Client: Which surface of the target does this nanobody cover? The target is the large ribosomal subunit protein uL22, from candidate phyla bacteria.

Target sequence: MIAIAKNIRISPRKVNLVATMIQGKNAEESSILLSRIPKKAASMIKKVLDAALANAKHNDGASTSGLVIKRILALKAPMLKRFRPISRGRAAPLLKRTSHIRIELG

Starting nanobody: EVQLQESGGGLVQAGGSLRLSCAASGSTSGINNMGWYRQAPGKQREVVAVIARNGDTLYVDSVKGRFTISRDNAKNTVYLQMNSLKPEDTAVYYCNVVPGPDVYGREWGKGTLVTVSS

Modelled complex:
């Protein structure tokens, strides 16, 4: 079972550190662990993980208690180019790093 | 293709300290994140702490404030300083590296036993 979130406004490095904590771990236990980490990346990974668990429950109709995180990836996504107003009539360029988060359960 | 060797385990009294080391050898290019995990008797392996190449760290709540993870990138070595040890910290401690997005296979060390007596 696979879930993907695209263009998340968190750098791949920040996502990958949280992912390192949970790769290979039981999926439901990982969701609980992520809820205790006060980082934006953990919150976003938890949302993707919970979506994957819900998809597995919906598709199979079976318990998800035995599912493990087989693979979790943070892929670099294109930067978002933005302009931020800085004073009257002026704007500064702003580049935001983004990630794709892919989680595979099994 | 990467070999990991933990060291520094042993028997220690509650309240004591230990420092674990784990050296990576073999095909070590591309090592990014490193981590420490532990497995207590009769329990599943659980994460303790992780560290990025740039030094960013995350800890589980049960060890936060007591354990410090660090690394020496030149030696491909990760450390775990364990202070204020409790009997519940008794476990076999493993280090590992999690390869980048396109490299499969989690590499585990053989483990080092930490026993904390009350």
């Amino acid at each position: 079972m696979i879930a993907i979130a695209k263009n998340i406004r968190i750098s791949p490095r920040k996502v990958n550190l949280v992912a390192t904590m949970i790769q290979g771990k039981n999926a439901e236990e990982s969701s609980i662990l992520l809820s205790r980490i006060p980082k934006k990346a953990a919150s976003m990974i938890k949302k993707v993980l919970d979506a994957a668990l819900a998809n597995a429950k919906h598709n199979d109709g079976a318990s998800t208690s035995g599912l493990v995180i087989k693979r979790i990836l943070a892929l670099k996504a294109p930067m978002l180019k933005r302009f931020r107003p800085i004073s009257r009539g002026r704007a500064a360029p702003l580049l935001k790093r983004t990630s794709h988060i892919r989680i595979e359960l099994g | 293709e990467v070999q990991l060797q933990e060291s520094g385990g042993g028997l220690v009294q509650a309240g004591g300290s230990l420092r674990l080391s784990c050296a990576a050898s073999g095909s070590t290019s591309g090592i990014n994140n490193m981590g420490w995990y532990r497995q207590a008797p009769g329990k599943q392996r659980e994460v303790v702490a992780v560290i990025a190449r740039n030094g960013d760290t995350l800890y589980v709540d049960s060890v936060k404030g007591r354990f410090t993870i660090s690394r020496d990138n030149a030696k491909n070595t990760v450390y775990l300083q364990m202070n204020s040890l409790k009997p519940e910290d008794t476990a076999v401690y493993y280090c590992n590296v999690v390869p980048g997005p396109d490299v499969y296979g989690r590499e585990w060390g053989k483990g080092t036993l930490v026993t904390v007596s009350s």

Consultant: Mainly a helical face bearing target Asn16, Leu17, Val18, Thr20 and Met21, with loop residue Gln23 and strand residue Arg71 nearby. Numbering is sequential, not an antibody scheme. All structures and binding changes here are computed predictions, not observations.

Client: Would the A52V/L58I variant bind better or worse than the start?

Consultant: Far worse, by prediction, with no reliable pose. In the binder's CDR2, Ala52 originally rests on target Leu17, and Leu58 on Leu17, Val18, Met21 and Lys39. Either new branched side chain might fit poorly.

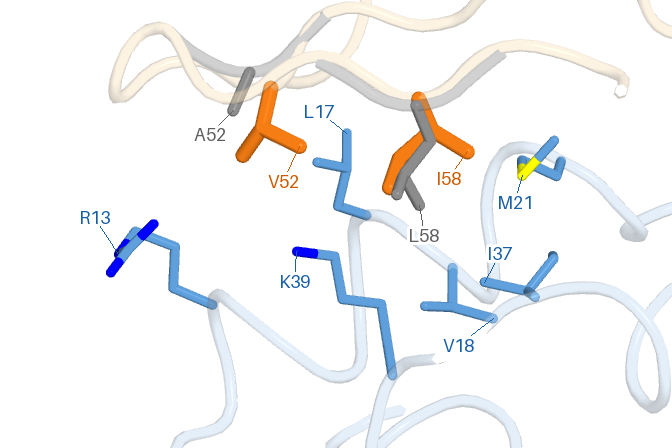
A52V/L58I overlaid on the earlier pose near target Leu17 and Met21, with old side chains gray, new ones orange and target residues blue. Throughout, dashed lines are the polar contacts of just the one model drawn; only those that persist from model to model count as bonds in the text.

Client: What is the expected outcome of N33S/D56W?

Consultant: Likely much impaired, with no dependable placement. Asn33 in CDR1 hydrogen-bonds to target Thr20 and the Asn16 backbone, which serine may be too short to bridge. Tryptophan also adds bulk where Asp56 in CDR2 only grazes target Leu17.

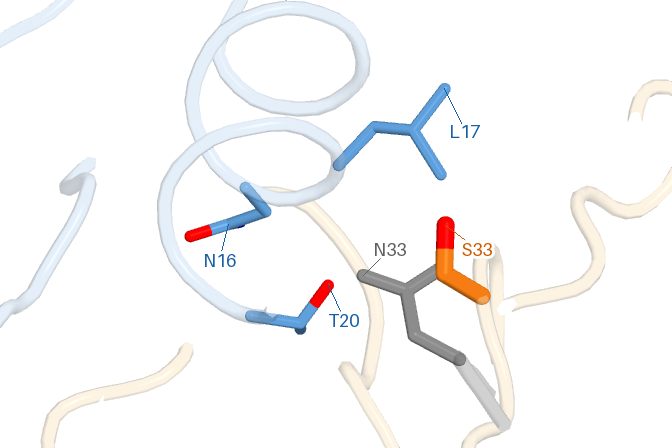
N33S beside target Asn16, Leu17 and Thr20.

Client: Would A52G/P101D be a step backward?

Consultant: No, a predicted step forward, and it becomes the current lead. Gly52 merely brushes target Leu17, and Asp101 in CDR3 skims Asn16, where proline had no steady contact. Binder Tyr37 gains a hydrogen bond to the target's Met21 backbone and Asp102 a salt bridge to Arg71, though Arg106 stops packing against Gln23. Either swap may let the binder settle differently.

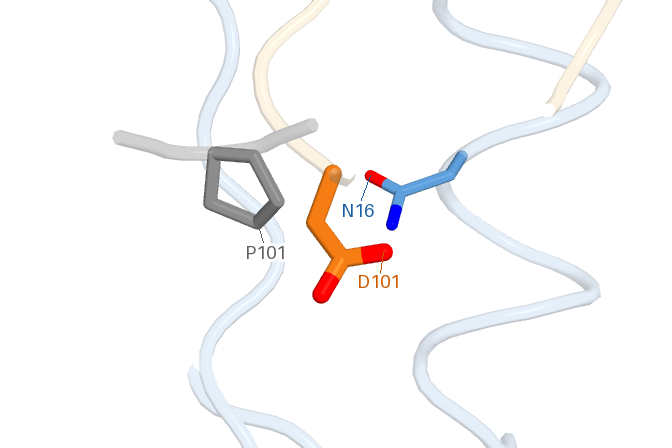
P101D near target Asn16, with the old binder overlaid on the new pose.

Client: Is D102E/R106T positive, negative or null for affinity?

Consultant: Strongly negative, most likely. In CDR3, Glu102 gives up aspartate's contacts with target Arg71 and Leu73, instead forming a backbone hydrogen bond with Asn16, as does binder Asp101. Thr106 loses arginine's bonds to the target's Thr20 and Gln23 backbone, and Tyr37's bond to Met21 goes too.

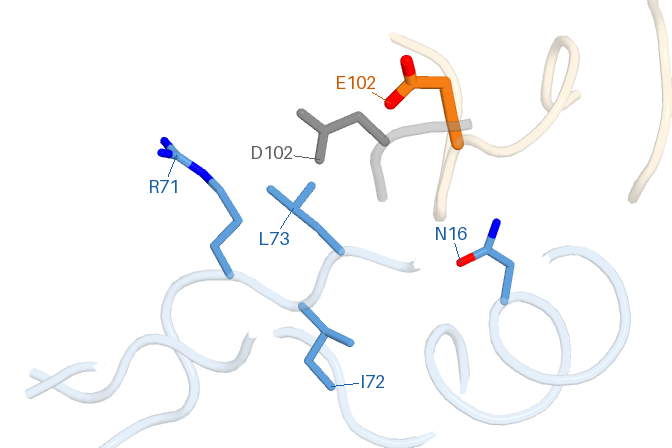
D102E with target Asn16, Arg71 and Leu73.

Client: Does L58R/V103A leave affinity intact?

Consultant: No, predicted affinity drops sharply, and the pose becomes uncertain. Arginine brings charge to Leu58's hydrophobic patch, while alanine shortens Val103, which lies against target Ala19, Thr20 and Gln23. Both plausibly spoil packing.

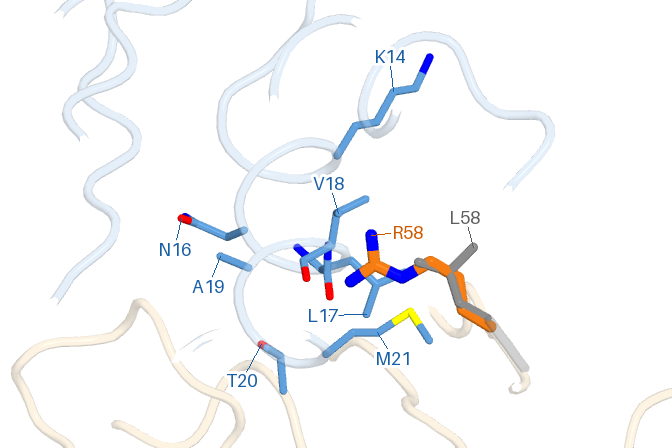
L58R overlaid on the earlier pose near target Leu17, Val18 and Met21.

Client: Would N33E/I51M bind better or worse than the current lead?

Consultant: Far worse in the model, with no convincing arrangement. Glutamate is longer than Asn33 and cannot donate a side-chain hydrogen bond to the target's Asn16 backbone. Ile51 in CDR2 hardly meets target Leu17, so methionine's role is unclear.

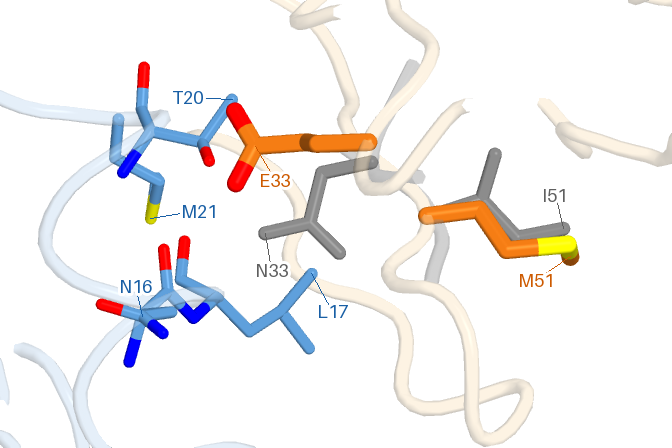
N33E/I51M overlaid on the earlier pose near target Asn16, Leu17 and Thr20.

Client: What should I expect from Y59M/D101E?

Consultant: Likely comparable binding, so the current lead stays. Before and after, binder position 59 only grazes target Met21 and position 101 only grazes Asn16, leaving little to gain or lose.

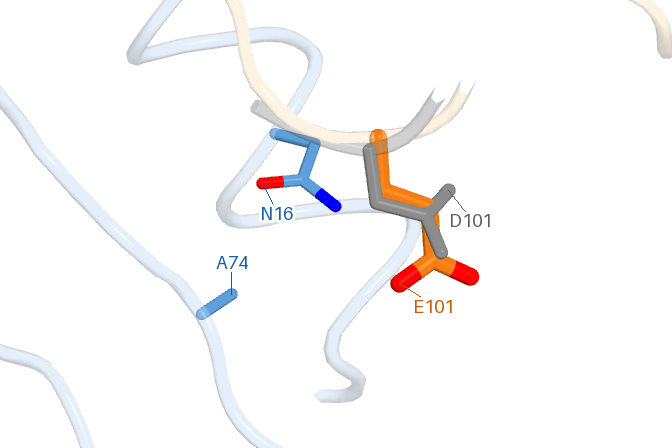
D101E near target Asn16 and Ala74.

Client: Would N33T/L58Y set the binder back?

Consultant: Yes, predicted binding worsens greatly, and no clear pose emerges. Threonine lacks Asn33's amide, and tyrosine's ring may crowd the patch around target Leu17 and Met21 that Leu58 fills.

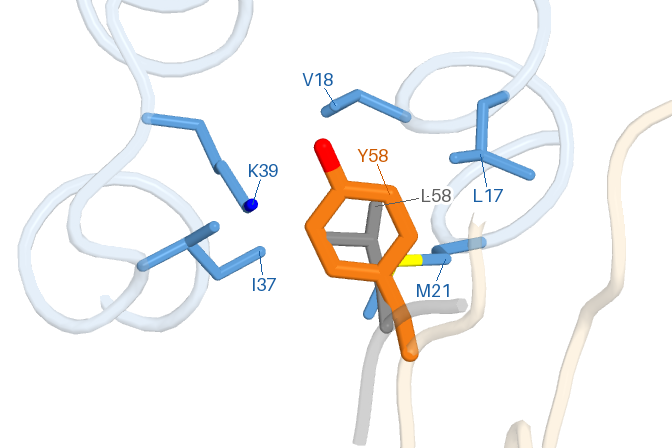
L58Y beside target Leu17, Val18 and Met21.

Client: How would you rate V50K/D56S?

Consultant: Most likely very negative, with the binder's position unresolved. Val50 in CDR2 sits against target Leu17, Thr20 and Met21, where burying lysine's charge would be costly. Asp56 only skims target Arg13 and Leu17, making it the weaker suspect.

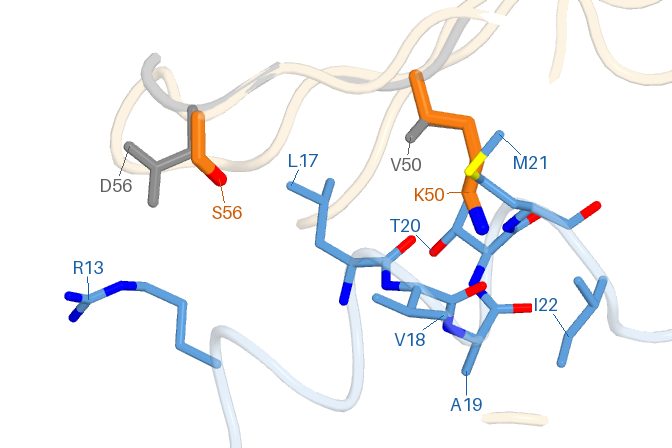
V50K/D56S overlaid on the earlier pose near target Arg13, Leu17 and Met21.

Client: Is affinity preserved with N33E/Y104G?

Consultant: No, computed affinity falls steeply, without a trustworthy pose. Glutamate again replaces Asn33's amide, and glycine removes the CDR3 ring resting on target Arg71. The shared swap makes Glu33 suspect, but doesn't isolate it.

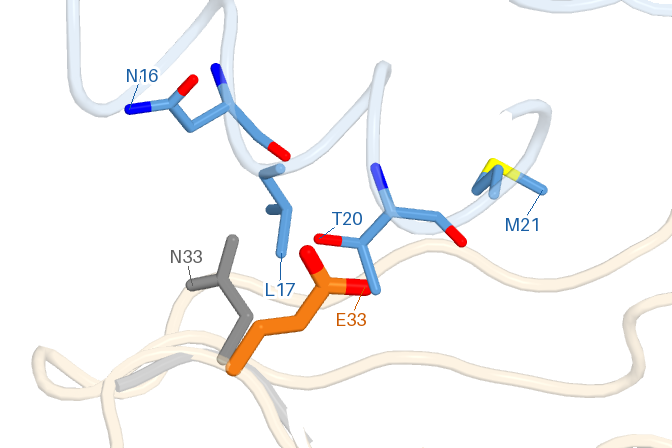
N33E overlaid on the earlier pose near target Asn16 and Thr20.

Client: Better or worse with L58Y/V103A?

Consultant: Much worse, by prediction, and the model cannot place the binder reliably. Tyrosine may overfill the site by target Met21 while alanine underfills the one by Ala19. Each has appeared only in losing pairs.

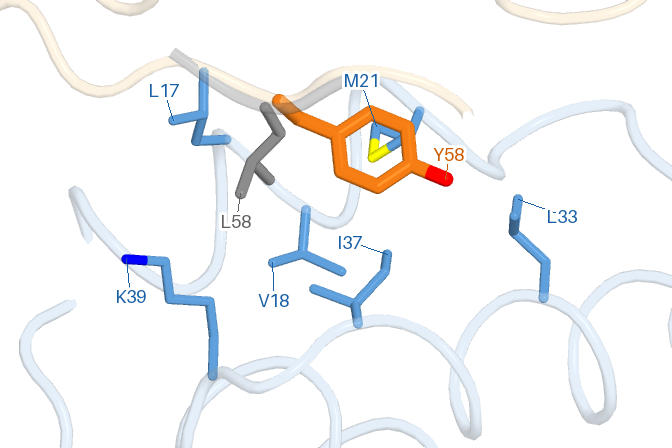
L58Y overlaid on the earlier pose near target Leu17, Met21 and Ile37.

Client: What is the outlook for L58I/Y104S?

Consultant: Binding is likely improved, making this the current lead, with A52G/P101D retained. Ile58 keeps target Leu17, Val18 and Met21 and trades Lys39 for Ile37, a more hydrophobic partner. Ser104 gives up the packing on target Arg71, only brushing it, Lys70 and Gln23. Neither swap earns sole credit, but Val52 now looks the likelier problem in A52V/L58I.

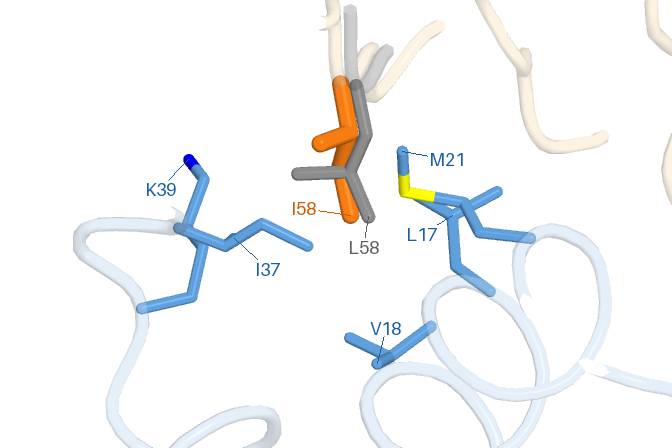
L58I among target Leu17, Val18, Met21, Ile37 and Lys39.

Client: Would D56S/R106S be a step backward?

Consultant: Yes, a large one in the predictions. Ser56 grazes target Arg13 and Leu17 as aspartate did, but Ser106 loses the bonds to the target's Thr20 and Gln23 backbone. Binder Tyr37's bond to Met21 and Asp102's salt bridge also vanish, suggesting that arginine's reach steadies the wider interface.

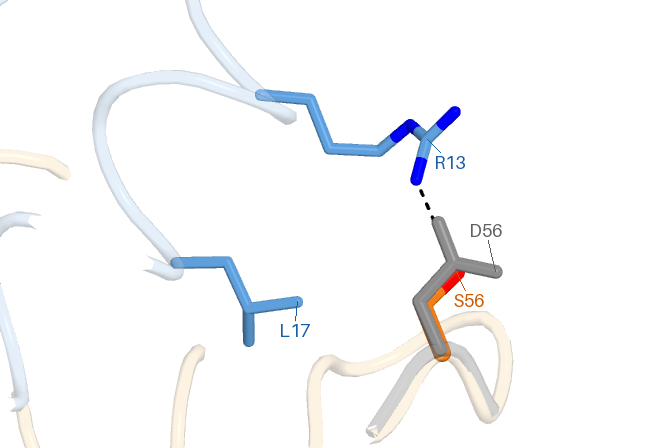
D56S near target Arg13 and Leu17.

Client: Positive, negative or null for I58Y/V103T?

Consultant: Strongly negative, most likely, with no settled pose. Tyrosine again may be too bulky beside target Met21. Threonine keeps Val103's shape but introduces a hydroxyl into its contact with target Ala19, Thr20 and Gln23.

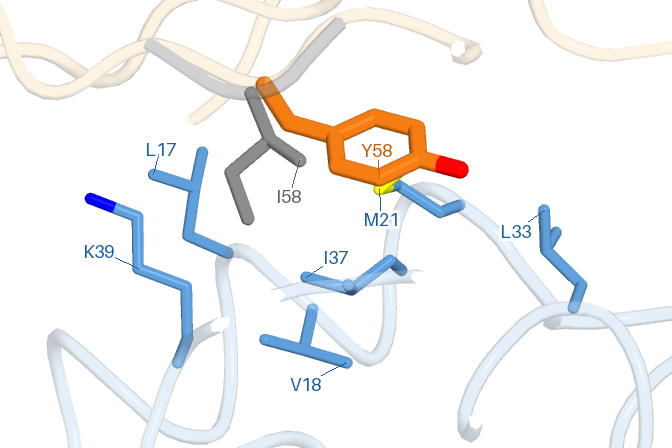
I58Y overlaid on the earlier pose near target Leu17, Met21 and Ile37.

Client: Does G52R/S104N keep affinity intact?

Consultant: No, predicted affinity drops heavily, and the placement is doubtful. Arginine probably lacks room beside target Leu17, consistent with the Val52 result. Asparagine replaces a serine that scarcely meets the target, so its contribution is unclear.

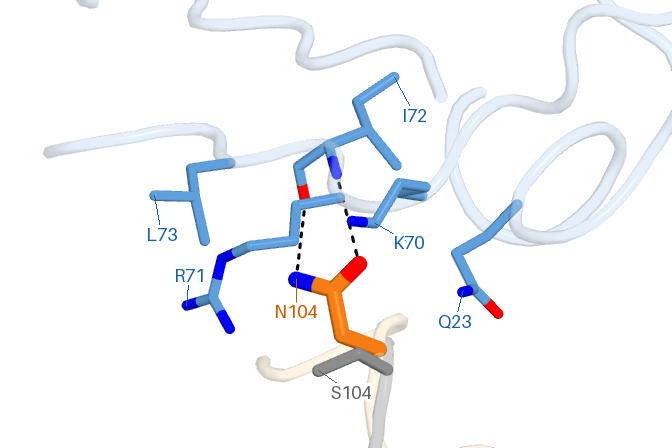
S104N near target Gln23, Lys70 and Arg71.

Client: Would N33D/I51V bind better or worse?

Consultant: Worse, in the model. Asp33 keeps the packing on target Leu17 and Thr20 and the hydrogen bond to Thr20, but its backbone partner shifts from Asn16 to Leu17. Val51 grazes Leu17 as isoleucine did, so losing the amide seems the likelier cause.

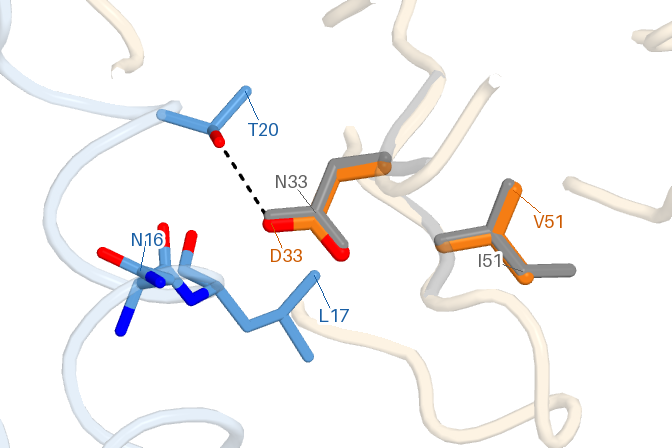
N33D/I51V beside target Asn16, Leu17 and Thr20.

Client: What outcome do you expect for N54Q/D101S?

Consultant: Likely comparable, so neither swap is kept. Gln54 in CDR2 lies against target Arg13 as asparagine did, and Ser101 still skims Asn16. Binder Asp56 and Asp61 gain packing on target Leu17 and Arg36, respectively, without evident benefit.

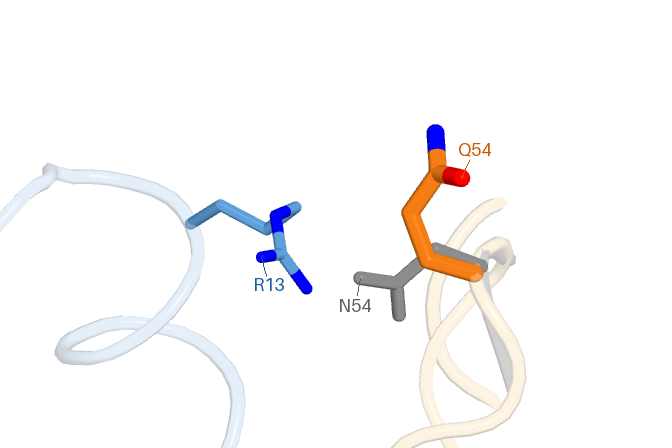
N54Q beside target Arg13.

Client: Would V50N/D56R lose ground?

Consultant: Yes, predicted binding worsens markedly, with no credible pose. Asparagine puts a polar group against target Leu17 and Met21, and Arg56 could repel target Arg13.

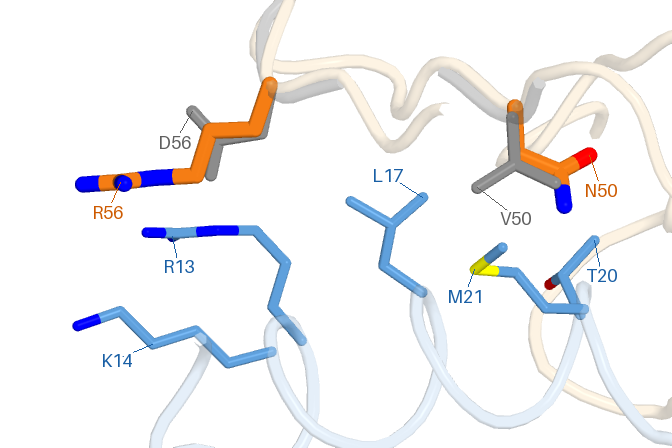
V50N/D56R overlaid on the earlier pose near target Arg13, Leu17 and Met21.

Client: Does V50M/I58V leave affinity intact?

Consultant: No, modelled affinity drops. Met50 keeps target Thr20 and Met21 but loses Leu17, and the smaller Val58 loses Val18. Binder Val98 gains contact with Thr20, apparently too little to compensate. Shape seems to matter alongside hydrophobicity.

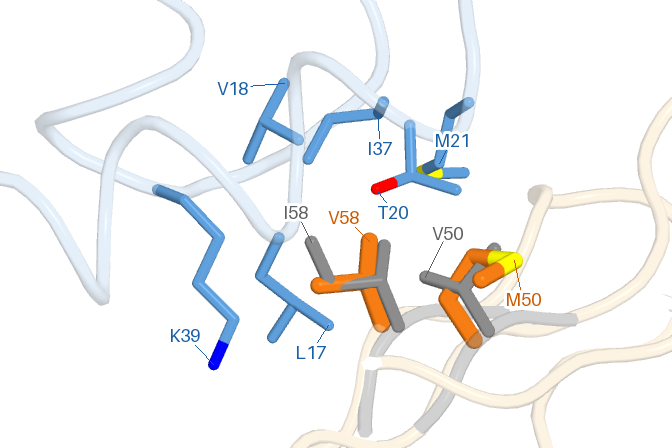
V50M/I58V among target Leu17, Val18, Thr20 and Met21.

Client: Which design comes out best overall?

Consultant: The one carrying A52G/L58I/P101D/Y104S, predicted to bind far better than the start, with a confidently modelled interface.

Final sequence: EVQLQESGGGLVQAGGSLRLSCAASGSTSGINNMGWYRQAPGKQREVVAVIGRNGDTIYVDSVKGRFTISRDNAKNTVYLQMNSLKPEDTAVYYCNVVPGDDVSGREWGKGTLVTVSS

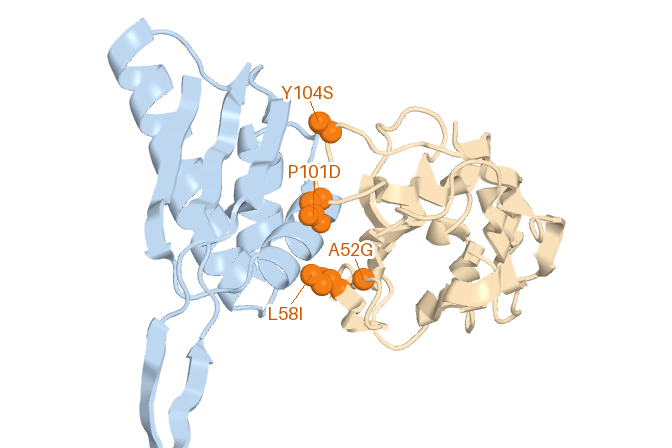
The final complex, with the target pale blue, the binder pale orange and changed side chains as orange spheres.

Client: What does this target want from a binder?

Consultant: The predictions favor compact aliphatic side chains over its helix: binder Val47, Val50 and Ile58 around target Met21, the latter two also covering Leu17, and Val103 by Ala19 and Thr20. They favor binder Asn33's amide, Tyr37's hydroxyl and Arg106's long side chain for hydrogen bonds to the target backbone. At the edges, binder Asp102 pairs with target Arg71, and Glu46 with Lys25, though Glu46 also sits near like-charged Glu29.

Binder position 52 seems best kept small, while 54, 59 and 101 tolerate the swaps tried, and 104 needs no ring. The predictions argue against polar or charged groups at 50, tyrosine or arginine at 58, replacing Asn33 or Val103, and shortening Arg106. Since every swap comes paired, these individual preferences remain inferences.